# A minibinder for a bacterial DNA starvation/stationary phase protection protein

The binder covers a largely helical surface of the DNA starvation/stationary phase protection protein, formed by stretches of helix and a loop near the target's N-terminus. Structures and outcomes here are computed rather than measured, so every effect on binding is a prediction.

Target: MSWTVLPEETAGKVADALQPTLIDLIDLHLLGKQAHWTVVGERFQSVHERLDVLVDAWRLWSDSVAERIVTLGVIPKGRAQDVGDRGAGREFPLAWLADRDAIRLVAERVEVAARKARDSRQTVADLDVISDALLQGIIEGLEEQLWMLRAHLK

Starting binder, 92 residues: MDSFLVSLFEKYPIESFQRARRRSEAILASGGGTIEQLRRAAADEGIDFLARAVEEYEERGKSPERVGELLSQAFAEIELVHERLMAARAAQ

Mutations always refer to the binder. Each design is built on and compared with the running best, initially the starting binder.

## Binder helices 4 and 5

The first design is R52D/A53T/L70I/E77W. Binder R52 pairs with target E140, A53 grazes target V129, L70 rests on target L127, and E77 bonds with target T4 and R68. Predicted binding is sharply reduced, and no reliable complex emerges. Lost salt bridges and a bulky tryptophan are plausible causes, but the mutations cannot be separated.

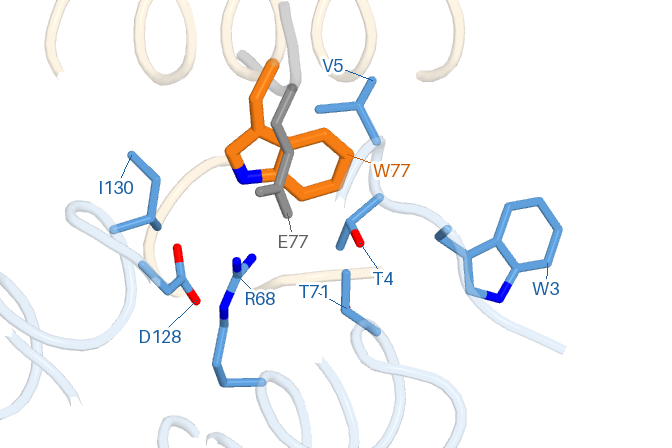
E77W near target T4, R68 and D128, with the old side chain gray, the new one orange and target residues blue. In every panel, a dashed line is a polar contact in that particular model; the text follows the consensus of the predictions, so the two can differ.

E56M/L70N replaces an acid that pairs with target R121 near D132, along with the leucine on target L127. The design underperforms badly in silico. M56 lies against target A125, while N70 only skims D126 and V129, and binder R66 loses its bond to the target backbone. A small polar amide may be a poor substitute for leucine's packing.

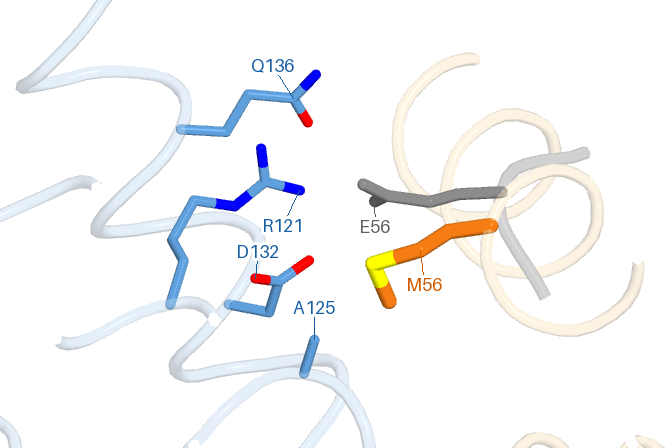
E56M beside target R121, A125 and D132.

## The binder's N-terminus and other contacts

In S3A/F4V/P13S/S16T, the original S3 hydrogen-bonds to target S64 and E67, and F4 covers target I130, A133 and L134. Binder P13 and S16 make no lasting contact. The combination is predicted to be very harmful. A3 retains only the backbone bond to target E67, and V4 reaches only L134, probably leaving the hydrophobic patch underfilled.

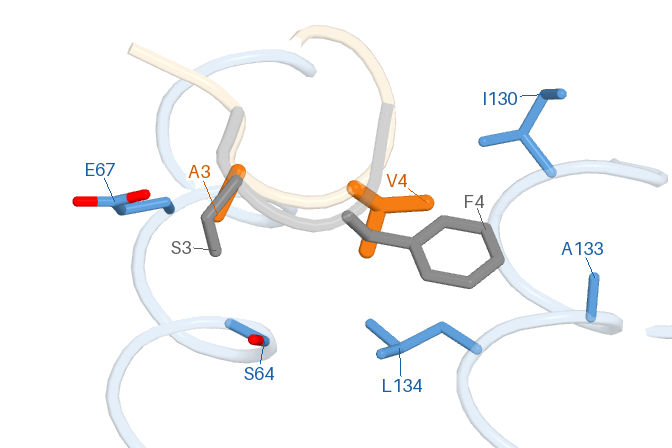
F4V and S3A with target S64, E67, I130, A133 and L134.

F4E/L5F/L70M/A74P alters residues that pack around target I130 and, for L70, on L127. It is predicted to impair binding severely, and its placement is uncertain. Both a charge on a nonpolar patch and a proline within helix 5 could contribute.

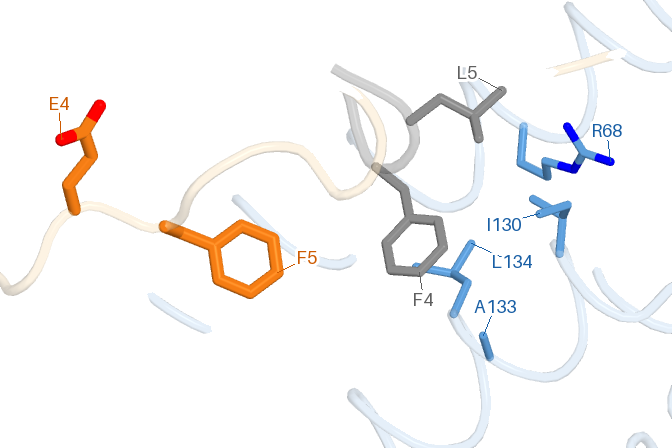
F4E and L5F, overlaid on the earlier design's pose, near target I130, A133 and L134.

Next comes S3A/E56M/E58R/Q73Y. Binder S3 and E56 make the polar contacts described above, E58 has no steady partner, and Q73 touches target L6 and bonds to the L127 backbone. Predicted binding is improved, and this becomes the running best. Y73 spreads across target V5, L6 and P7, and M56 packs on A125. The added nonpolar contact may outweigh the lost polar bonds, though no mutation is isolated. S3A and E56M are tolerated here, pointing to their companions in the earlier losses.

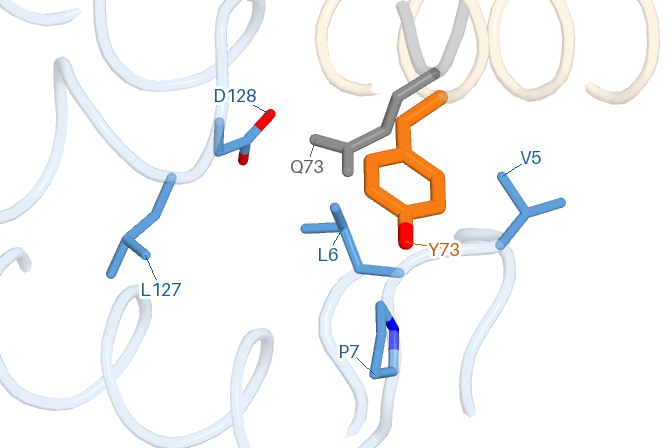
Q73Y beside target V5, L6, P7 and L127.

F4V/M86Q changes the phenylalanine on target I130, A133 and L134, plus a methionine without stable target contact. The pair is predicted to be harmful. V4 again touches only target L134, and Q86 finds no partner, so lost aromatic packing is the likeliest cause.

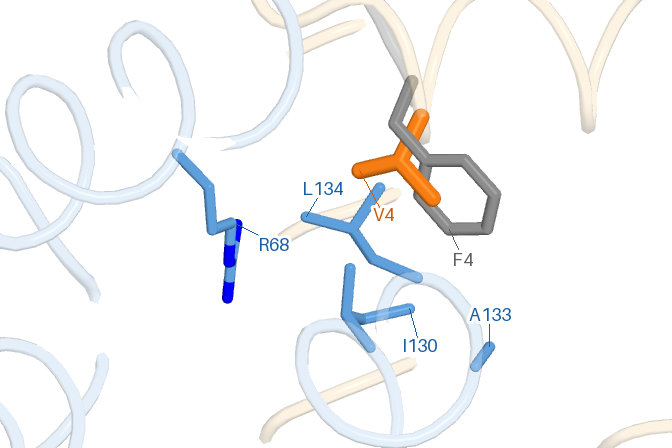
F4V facing target I130, A133 and L134.

## Around target A125 to I130 and R68

Y57W/L70R replaces the leucine on target L127 and a tyrosine that packs on target A125 and V129 and bonds to the A125 backbone. Predicted binding is greatly reduced. W57 keeps that bond and the V129 contact. R70 gives up packing on target L127 and bonds to the D126 backbone, which binder R66 releases. Arginine may simply displace an existing bond at the cost of nonpolar contact.

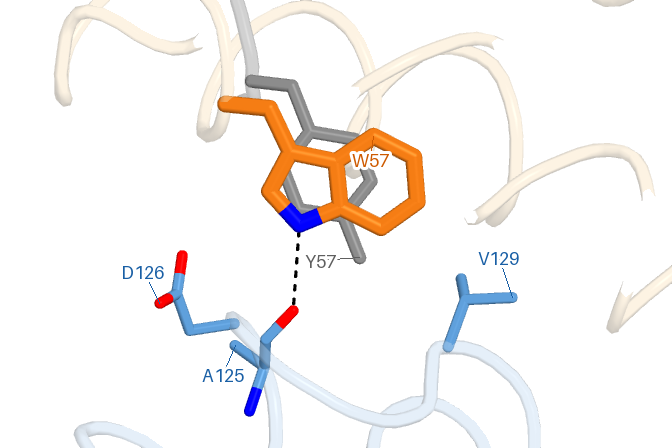
Y57W near target A125, D126 and V129.

L50V/E77R targets a leucine that brushes target V129 and the glutamate bound to target T4 and R68. This design falls far below the running best in silico. V50 remains peripheral, whereas R77 loses the T4 bond and sits close to target R68. Turning attraction into repulsion probably outweighs its new packing on target T71 and I130.

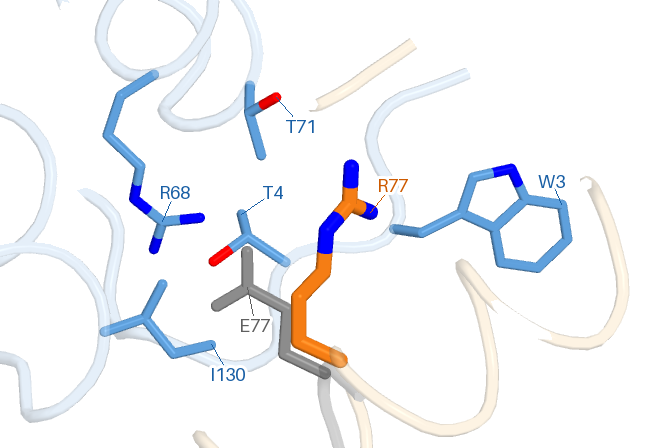
E77R among target T4, R68, T71 and I130.

F4K/Y57V/R66I/L70I changes the phenylalanine on the hydrophobic patch, the residues bonded to the target's A125 and D126 backbone, and the leucine on L127. The set is predicted to be very harmful, with no dependable binding geometry. Lysine seems ill suited to the patch, and valine and isoleucine side chains cannot hydrogen-bond, but individual effects are unresolved.

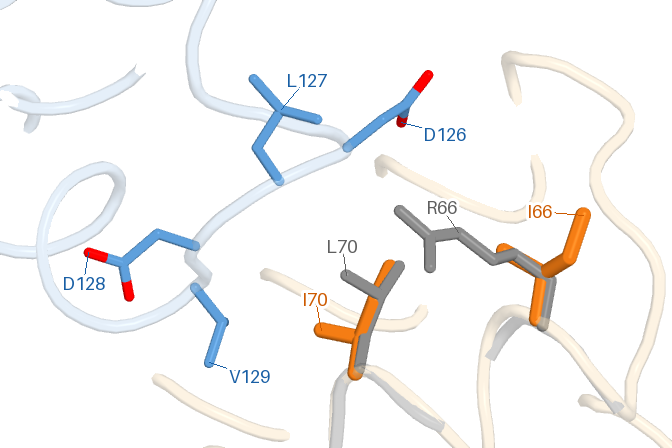
L70I and R66I near target D126, L127 and V129.

D2E/L70Y lengthens the acid paired with target R68 and puts a ring in place of the leucine on target L127. It is predicted to impair binding strongly. E2 keeps the salt bridge and adds a bond to target T71. Y70 engages target D126 instead of L127, and binder R66 again loses its backbone bond, making position 70 the more likely cause.

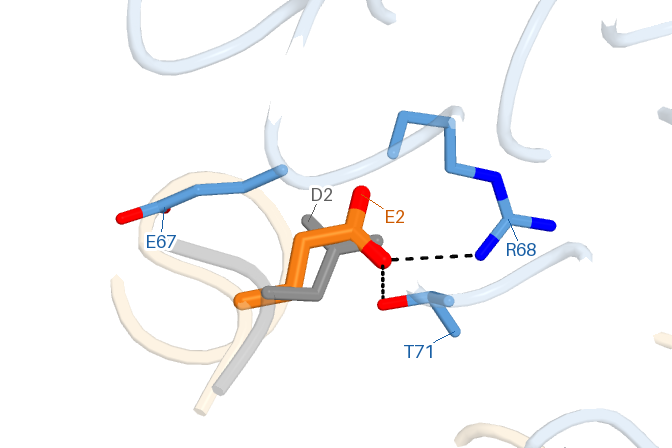
D2E beside target E67, R68 and T71.

## The polar rim

Before A3R/Y57L, binder A3 offers only a backbone bond to target E67, while Y57 contacts target A125 and V129. The design outperforms the running best in silico and replaces it. R3 forms salt bridges with target D63 and E67 and packs on S64. L57 makes little contact, but binder A53 now packs on target V129 and R60 bonds to Q122. Charge pairing is a likely source of the gain, although Y57L may share the credit.

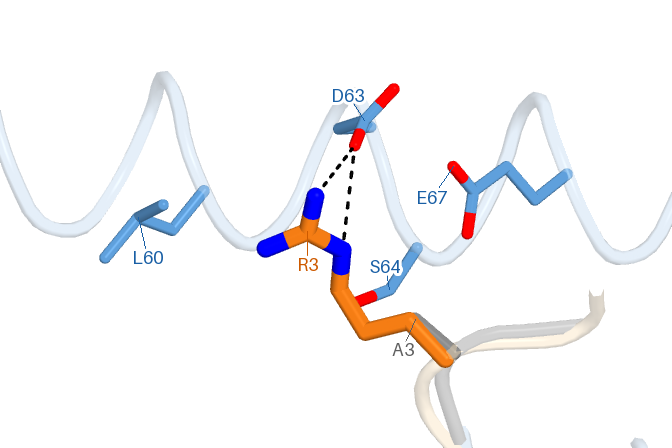
A3R with target D63, S64 and E67.

R3S/L57R/Y73R/E83D alters the arginine at target D63 and E67, the lightly engaged L57, the tyrosine on target V5 to P7, and the noncontacting E83. Predicted binding is much reduced. S3 hydrogen-bonds without pairing charges, R73 misses target V5, and binder M56 leaves A125. A new salt bridge from R57 to target D132 apparently cannot compensate.

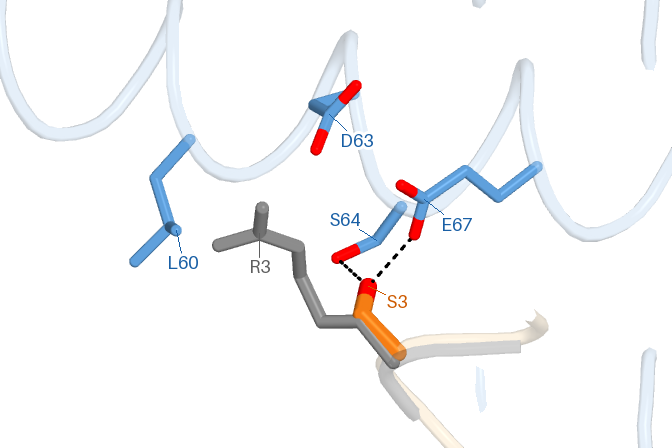
R3S near target D63, S64 and E67.

R3L/L57V/R60N/E77Q trims the peripheral L57 and neutralizes residues paired with target D63 and E67 (R3), D126 (R60) and R68 (E77). It underperforms by a wide margin in silico. L3 packs on target E67, N60 bonds to D126, and Q77 bonds to R68 and D128. These neutral contacts seem insufficient to replace the salt bridges.

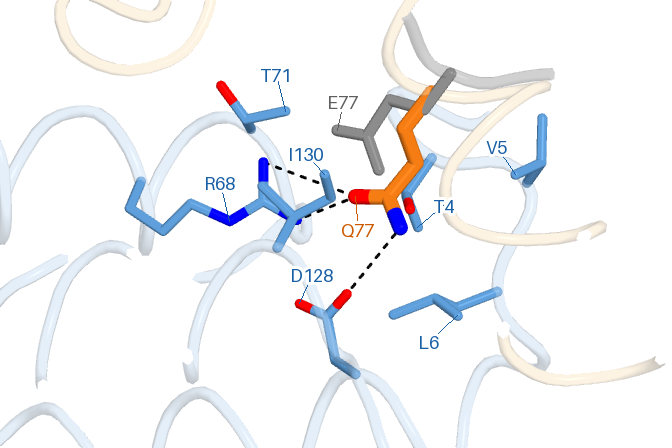
E77Q among target T4, R68 and D128.

E77D/L80Q shortens the acid at target T4 and R68 and replaces a leucine that grazes target W3. The pair is predicted to be harmless, with binding about unchanged, and is not carried forward. D77 preserves the glutamate's contacts and Q80 stays marginal, suggesting that charge matters more than length at position 77.

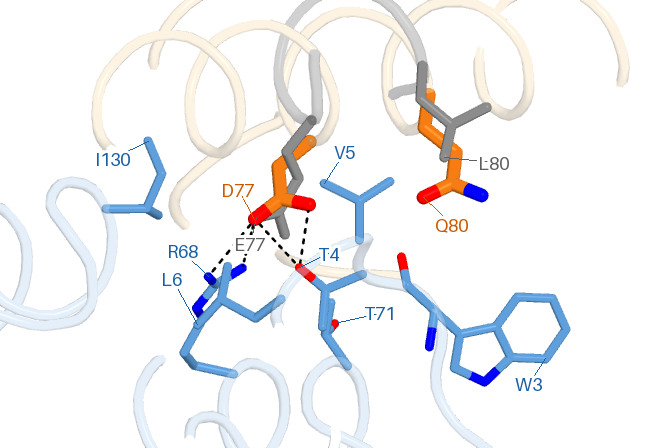
E77D and L80Q near target W3, T4 and R68.

L70F/E77R replaces the leucine, now resting on target D126 and L127, and the glutamate at target T4 and R68. The result is predicted to be very harmful, and no convincing complex forms. Repulsion from target R68 would fit the earlier E77R design, while the phenylalanine's share is unknown.

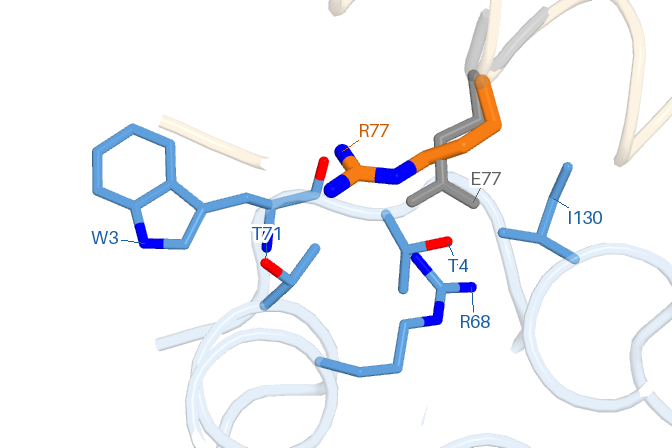
E77R, overlaid on the earlier design's pose, near target T4, R68 and T71.

## The whole interface

The best design overall comes from S3A/E56M/E58R/Q73Y followed by A3R/Y57L. It outperforms the starting binder in silico, and its interface is modeled with confidence.

Final binder: MDRFLVSLFEKYPIESFQRARRRSEAILASGGGTIEQLRRAAADEGIDFLARAVEMLRERGKSPERVGELLSYAFAEIELVHERLMAARAAQ

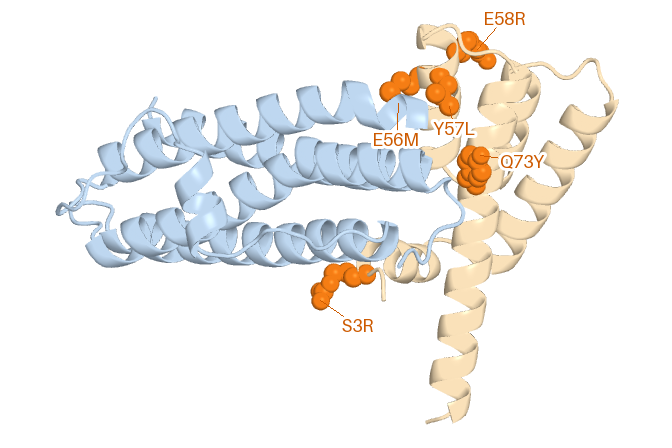
The final complex, with the target pale blue, the binder pale orange and side chains that differ from the start as orange spheres.

The predictions favor a nonpolar center, with a large hydrophobic side chain, F4, over target I130, A133 and L134, supported by binder L5, A74 and I78. They also favor leucine at binder position 70, against target L127 and beside R66's backbone bond. Every design replacing it fares far worse in silico, although always with other mutations present. Binder Y73 on target V5 to P7 and M56 on A125 extend the packing, while position 57 can do without its ring.

At the rim, the predictions favor complementary charges: binder R3 for target D63 and E67, R60 and K62 for D126, and acids at positions 2 and 77 for R68. They argue against shrinking or charging position 4, removing or reversing the charge at 77, and trading several salt bridges for neutral contacts.